Designing a minibinder against a Yersinia pilin

The target is an exported pilin protein from Yersinia, or possibly one domain of it: MHCFLYNFWLIFAVLFSINDAIATDVNLHGTLIESLPCTIKPGSENREVSLGPISDKYLYKNQRTIGRSFKLFLEGCDTKKTQSMTMVFSGQENPKLPGLLALAPNSQAKGIGIGLETMLGKKLPLDIRSDDIALNDGENIIPLRAYVAAEEEAISQRTITLGYFSAIATFKFTYN

Its site is a groove between strands, bordered by loops and a short helix. A 64-residue minibinder lays its first strand along this groove and starts as the working design: MGKIKFYSPSEEDLIEIFKRKGFNVYKYDENEKIYYLTYDGKKAEFEDDFQDYDDLIEKLDELI

Predicted structure:
Amino acid sequence: MHCFLYNFWLIFAVLFSINDAIATDVNLHGTLIESLPCTIKPGSENREVSLGPISDKYLYKNQRTIGRSFKLFLEGCDTKKTQSMTMVFSGQENPKLPGLLALAPNSQAKGIGIGLETMLGKKLPLDIRSDDIALNDGENIIPLRAYVAAEEEAISQRTITLGYFSAIATFKFTYN
Amino acid sequence: MGKIKFYSPSEEDLIEIFKRKGFNVYKYDENEKIYYLTYDGKKAEFEDDFQDYDDLIEKLDELI
Repeated sequence: MHCFLYNFWLIFAVLFSINDAIATDVNLHGTLIESLPCTIKPGSENREVSLGPISDKYLYKNQRTIGRSFKLFLEGCDTKKTQSMTMVFSGQENPKLPGLLALAPNSQAKGIGIGLETMLGKKLPLDIRSDDIALNDGENIIPLRAYVAAEEEAISQRTITLGYFSAIATFKFTYN
Repeated sequence: MGKIKFYSPSEEDLIEIFKRKGFNVYKYDENEKIYYLTYDGKKAEFEDDFQDYDDLIEKLDELI
């Protein structure tokens, strides 16, 4: 009877010392993740785009501004790894302008939203994958346009309010 | 992943743009939406009915 209890106690001590070895290492067997076929150019991950002053007279007549071009920058693209990519833009949607950015809550301006499009005028609605964009080796420059659009109700009621505004979008590239 | 801030300043930044281009604003007609400017002592008029920022700059440069 005593030998059984001593052996049980020693086995219990050994089991406590083994428990730590199994729990952690399965995730460390991950292969080296292949390098991204392109990267966002360092220093260009955070962009500020001034839309400048807005003419309310123009918005009442035309419902939107022409807009301003801006560029996104990719570097180190390797067409042996990928030949194309798509973009997704995300942010707070304006519920009165489907697919367009809402203004930040501290904005003075009202009755407007921010739209994105290609230089050919193809709309880039929030949370919608773009068409494929062909890539070249090395640096790739993606020209886009941002515009101000007026809400239909703000036009009809003449309630467009100008002043300071901002809106934030995030963007993500997916390589094919 | 990247981030873009789109922004437009208040009406004061339109006046600041005029100043940076070398204009002085001496009158504003609210009814016609016309700014009355001087550049190097010469009078000019600017209608607040521009398509975007680039059009604003182009129209101001035409007054110089």

All structures here are computed, and the effect of each swap is inferred from the predicted interface rather than measured.

1. What happens with I4F/L56F, where binder I4 sits against target R47, F70 and F171, and binder L56 against target P53? The mutant is predicted to improve binding and becomes the working design. F4 also reaches target V49 and L72, while F56 stays on P53. Fuller packing of the hydrophobic groove may help, though either swap could be responsible.

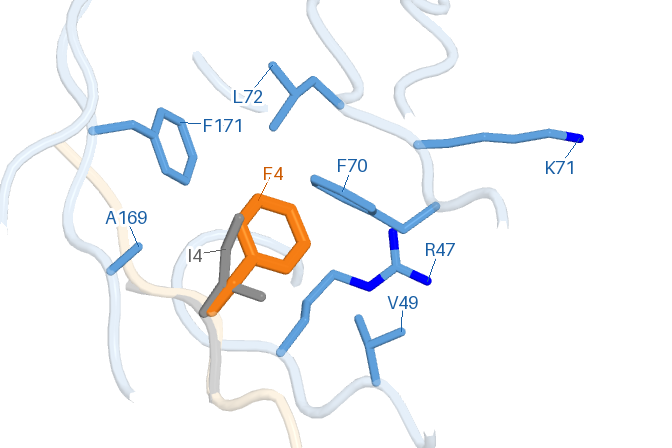
I4F beside target V49, F70, L72 and F171, with the old side chain gray, the new one orange and target residues blue. Throughout, dashed lines are the polar contacts of just the one model drawn; only those that persist from model to model count as bonds in the text.

2. Can arginine replace lysine in K3R/K33R, where K3 rests on target N46, I168 and T170, and K33 forms a salt bridge with target D56? Affinity is expected to fall. The bridge survives, but R3 leaves target N46, and binder Q51 loses its backbone hydrogen bond to target I66. Matching the charge apparently does not preserve the fit.

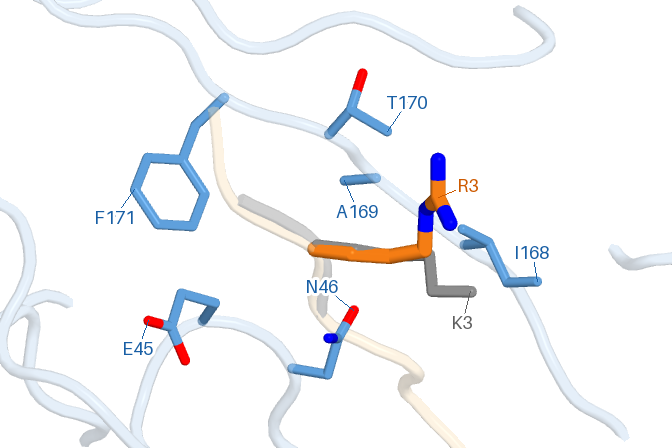
K3R near target N46, I168 and T170.

3. How does P9D/D49E fare, given that P9 lies on target G52 and P53, while D49 touches target K57 and pairs with its K61? It is predicted to be deleterious. E49 keeps the salt bridge and adds target Y58, but D9 loses P53. Proline's rigidity may be missed where the binder strand ends.

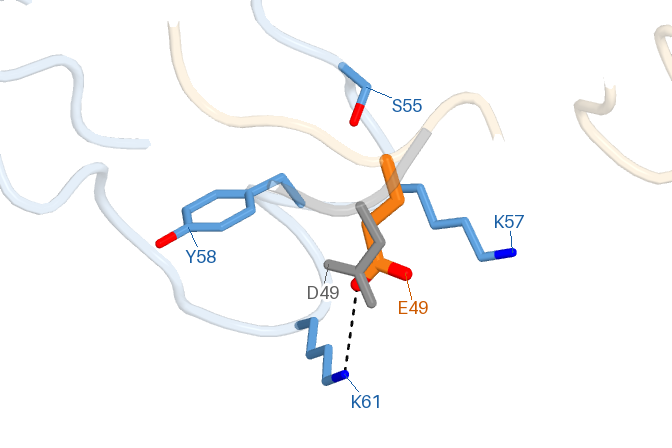
D49E near target K57, Y58 and K61.

4. What about M1W/K5H, where M1 only grazes the target and K5, in the first strand, lies against target E48, S166 and I168? The pair is predicted to impair binding. W1 meets target K172 and H5 keeps the lysine's partners, so the contacts offer no clear explanation.

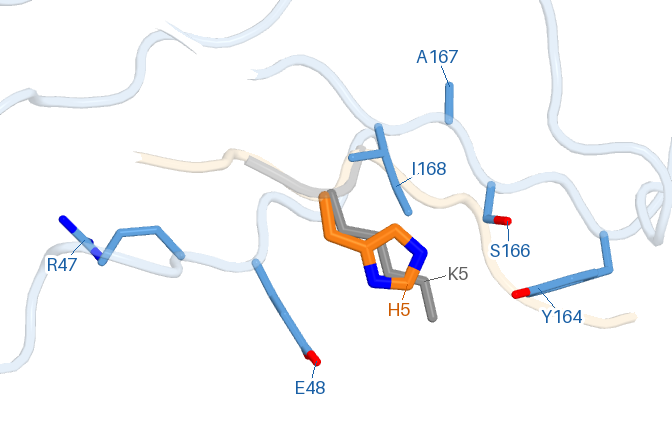
K5H near target E48, S166 and I168.

5. What does L14I/F50L do, with helix residue L14 on target P53 and loop residue F50 across target P53, I54 and S55? It is expected to reduce affinity. Both still touch P53, but L50 trades its other packing for hydrogen bonds with S55. These may not make up for a broad aromatic face.

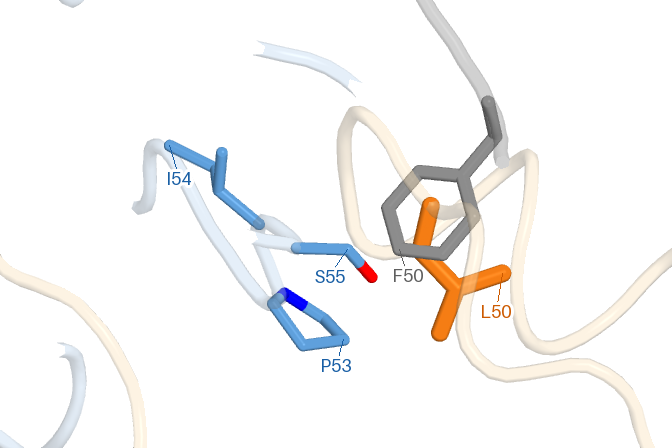
F50L beside target P53, I54 and S55.

6. What follows from S8M/Q51D, where S8 hydrogen-bonds to the backbone of target G52 and Q51 lies on target Y58 and I66? Predicted binding is much weaker. M8 reaches target I54 but loses the G52 bond, and D51 loses I66, backbone bond included. Both losses could loosen the binder's hold on the target loops.

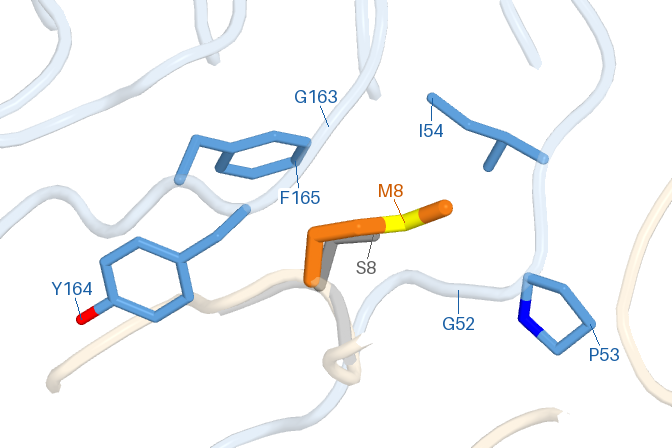
S8M near target G52, I54 and F165.

7. What comes of K33R/Y53V, which alters the partner of target D56 and a helix tyrosine covering target L51, G52, P53 and R68? It is predicted to be strongly deleterious. The binder shifts, V53 has no lasting contact, and R33 lands by the like-charged target R68. Since R33 kept its bridge in mutant 2, the missing ring is the likelier cause.

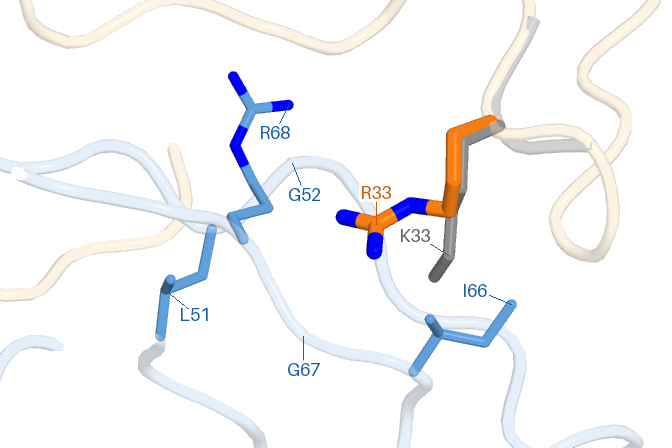
K33R near target I66 and R68, with the old binder laid onto the new pose.

8. How about F4I/Y53K, which restores isoleucine in the groove by target F70 and replaces that same tyrosine? Lower affinity is expected. I4 gives up target V49 and L72, and K53 holds only target P53. Lost aromatic packing at either position could account for this.

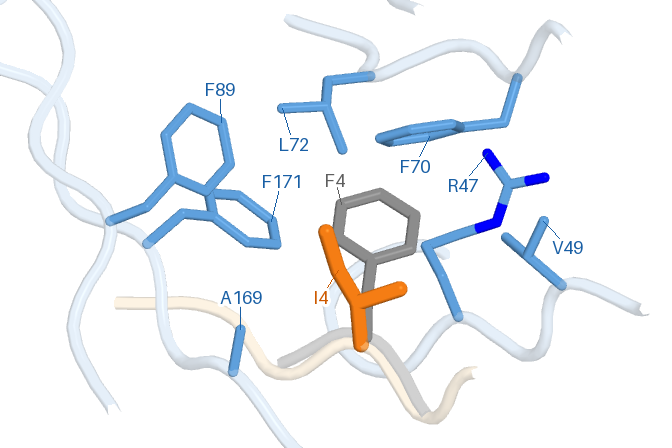
F4I among target V49, F70, L72 and F171.

9. What is the effect of K3S/F6S, where K3 lies by target I168 and F6 sits among target V49, L51, F70, L101, I114, L116 and A146? It is predicted to impair binding severely. S3 hydrogen-bonds to target N46, but S6 packs only against L51. A small polar side chain probably leaves this hydrophobic pocket largely empty.

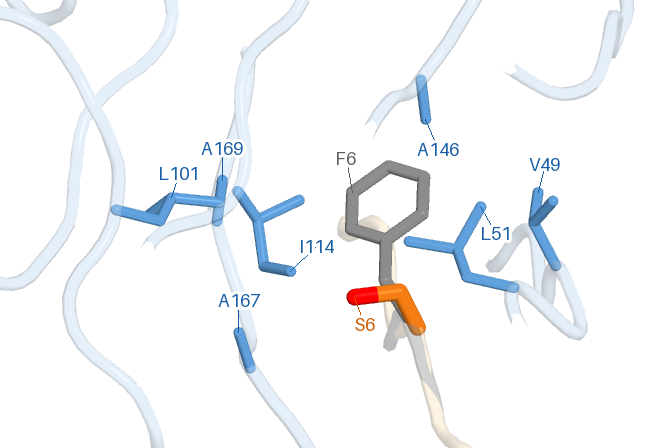
F6S among target L51, L101, I114 and A146.

10. And F6E/F56Y, which changes that pocket's occupant along with the ring on target P53? A large drop in affinity is expected, and the binder can no longer be placed reliably. The cost of burying a charge is a plausible reason, although F56Y is not tested alone.

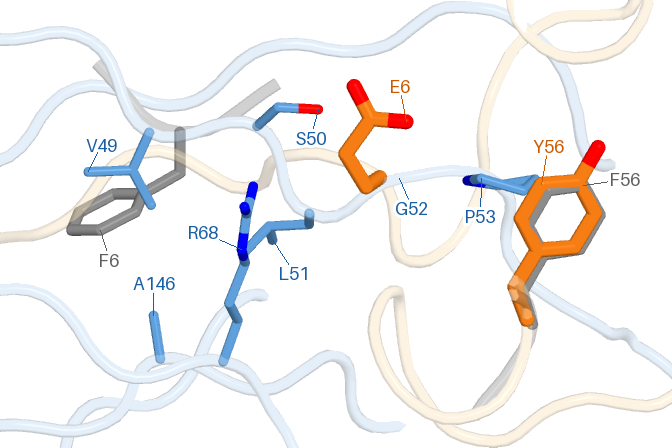
F6E/F56Y laid onto the earlier design's pose, near target V49, L51, P53 and A146.

11. Where does D48V/Y53W lead, given D48's backbone bond to target S55 and Y53's seat between target P53 and R68? The mutant is predicted to be deleterious. V48 keeps the bond and W53 exchanges target L51 for S50, while the salt bridge to target K61 disappears. Either swap may unsettle the binder loop between them.

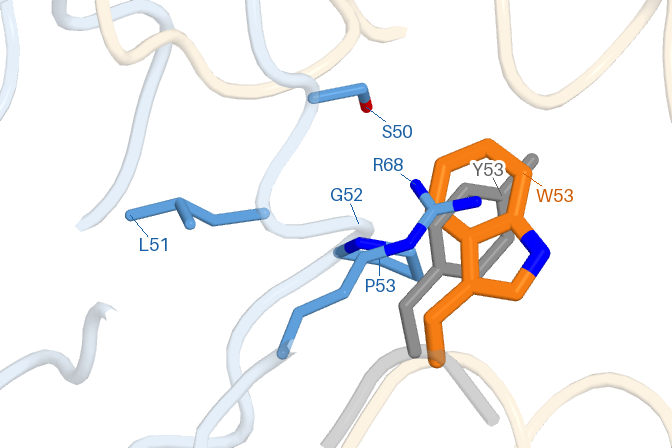
Y53W near target S50, L51, P53 and R68.

12. What if S8Y/Y53E replaces the serine bonded to target G52 and the tyrosine lying over it? Affinity is expected to fall sharply. Y8 gains packing but loses that bond, and E53 forms a salt bridge with target R68 but leaves target L51 and G52. The new contacts seem a poor substitute for the original fit.

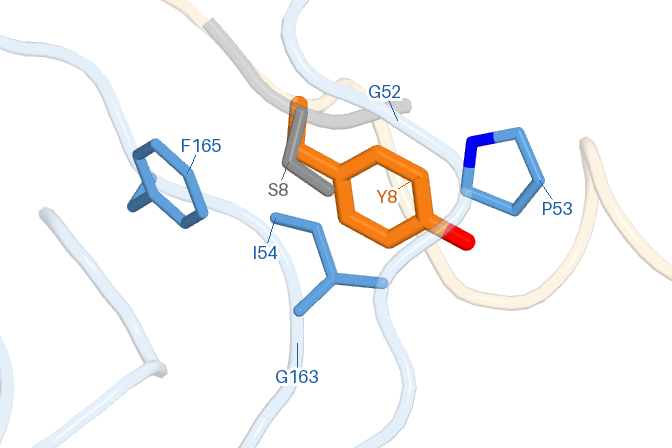
S8Y near target G52, P53, G163 and F165.

13. Can bulk move along the groove with F4W/F6I, changing both phenylalanines that meet target F70? This is predicted to impair binding. W4 reaches target F89 and L144, but I6 packs only against target L51, I114 and A146. Filling one pocket further may not compensate for underfilling its neighbour.

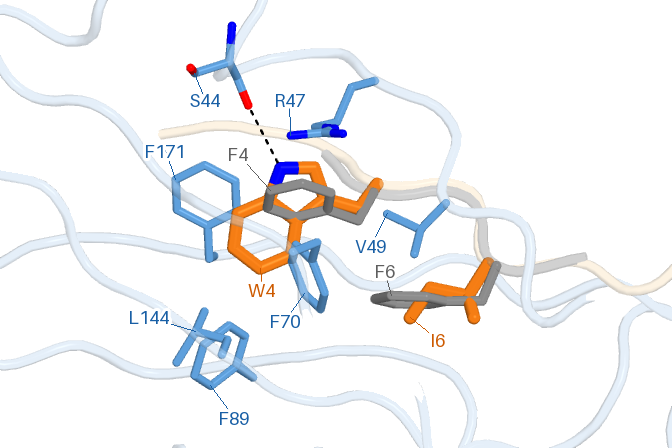
F4W/F6I among target V49, F70, F89, L144 and F171.

14. What does K5P do to a residue whose backbone pairs with target R47 and V49? It is predicted to be highly deleterious. P5 loses the R47 bond, and binder K3 switches its backbone pairing from target E45 and R47 to N46. Proline has no amide hydrogen to donate, which likely disrupts the shared sheet.

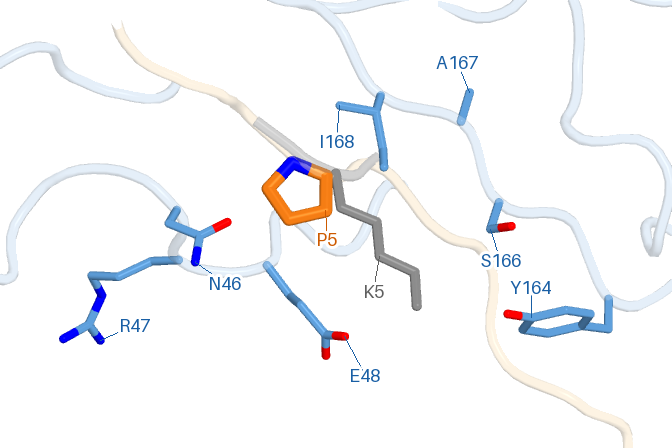
K5P beside target N46, R47 and E48.

15. How does K33V behave, replacing the lysine paired with target D56? It is expected to reduce affinity. V33 only brushes target K57, and although binder D49 gains a salt bridge to K57, the one to D56 is gone. This lone swap suggests that the original charge pair contributes.

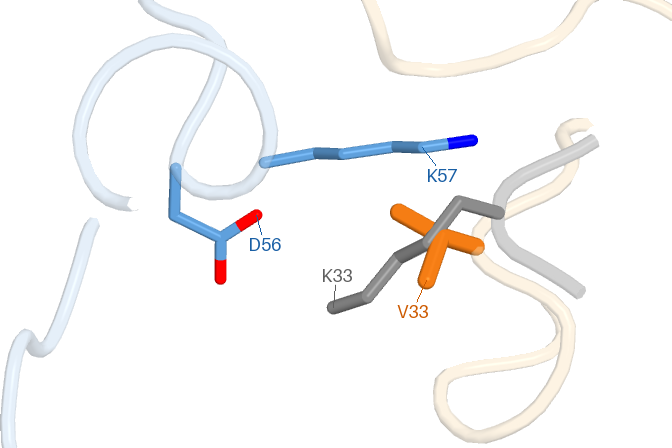
K33V near target D56 and K57.

16. Does D13E/D40K matter, when neither the helix position nor the loop position is in steady contact with the target? The pair is predicted to be beneficial and joins the working design. Neither new residue makes a lasting contact, so the interface does not explain the gain.

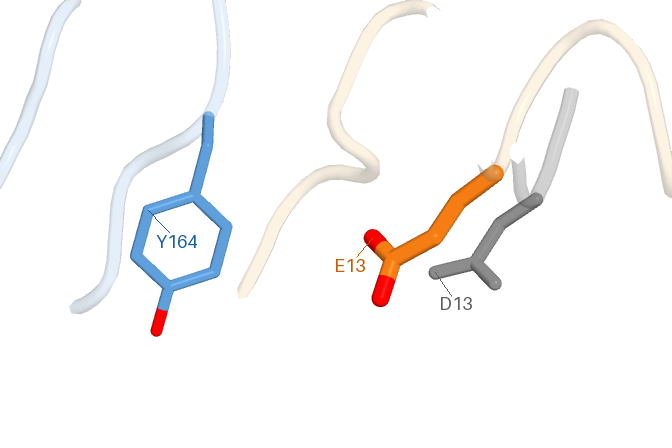
D13E with target Y164.

17. What results from G2W/P9N, where G2 pairs its backbone with target F171 and P9 rests on target G52 and P53? Predicted binding is impaired. W2 adds hydrophobic contacts, including target I40, L74 and F173, but N9 leaves its former partners for target Y164. As in mutant 3, losing proline may be costly, so the tryptophan's own effect is unknown.

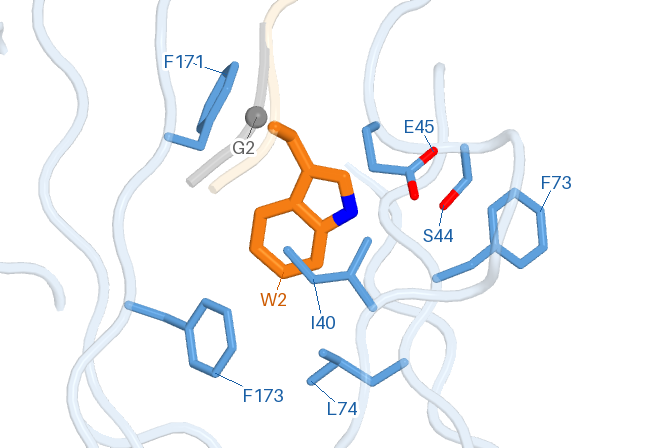
G2W among target I40, L74, F171 and F173.

18. What does D52N change for a loop residue lying against target I66 and G67? It is expected to enhance affinity and is kept in the working design. N52 hydrogen-bonds to the backbone of I66, probably because its amide can donate a hydrogen where aspartate's carboxylate cannot.

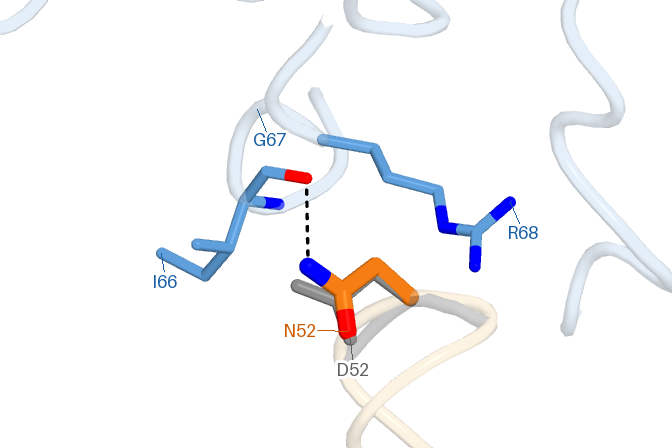
D52N beside target I66, G67 and R68.

19. How does E13M/D49F turn out, with E13 skimming target Y164 and D49 paired with target K61? It is predicted to be neutral, so the working design stands. M13 has no steady partner, while F49 lies against target K57, Y58 and K61. That packing may offset the lost salt bridge.

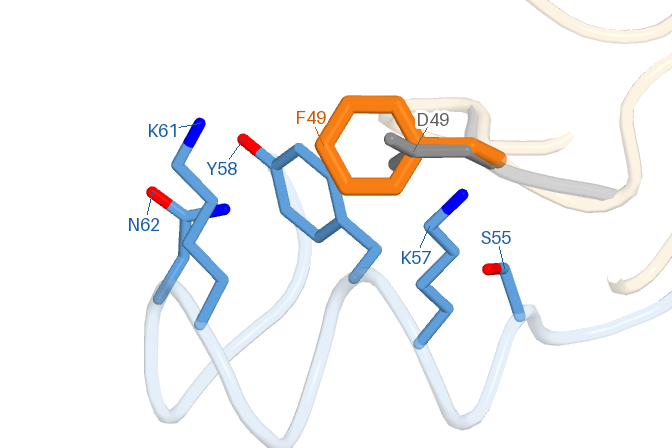
D49F near target K57, Y58 and K61.

The best design carries I4F/D13E/D40K/D52N/L56F and is predicted to bind far better than the start: MGKFKFYSPSEEELIEIFKRKGFNVYKYDENEKIYYLTYKGKKAEFEDDFQNYDDFIEKLDELI

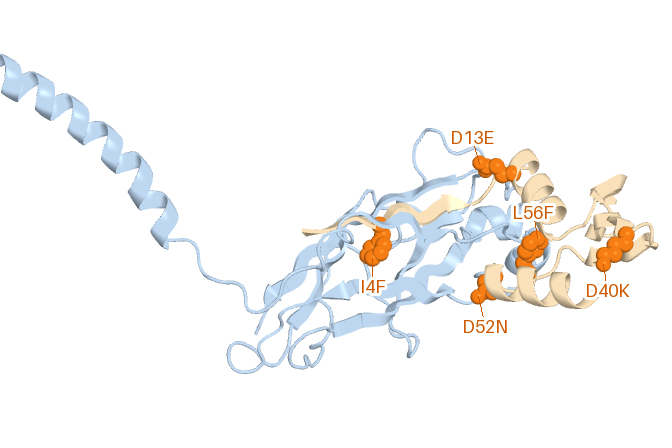
The final complex, with the target pale blue, the binder pale orange and side chains that differ from the start as orange spheres.

Against this target, the predictions favor a binder strand, positions 2 to 8, that pairs its backbone with both sides of the groove and fills the hydrophobic pockets with F4 and F6. Around target G52 and P53, they favor a small hydrogen-bonding S8, a rigid P9 and aromatic F50, Y53 and F56 on the binder, though these preferences and those in the pockets come from paired swaps. Single swaps support a positive K33 facing target D56 and a neutral amide, N52, at the backbone of target I66. The predictions argue against proline within the strand, small or charged residues at position 6, bulk at position 8, and replacing the tyrosine at 53.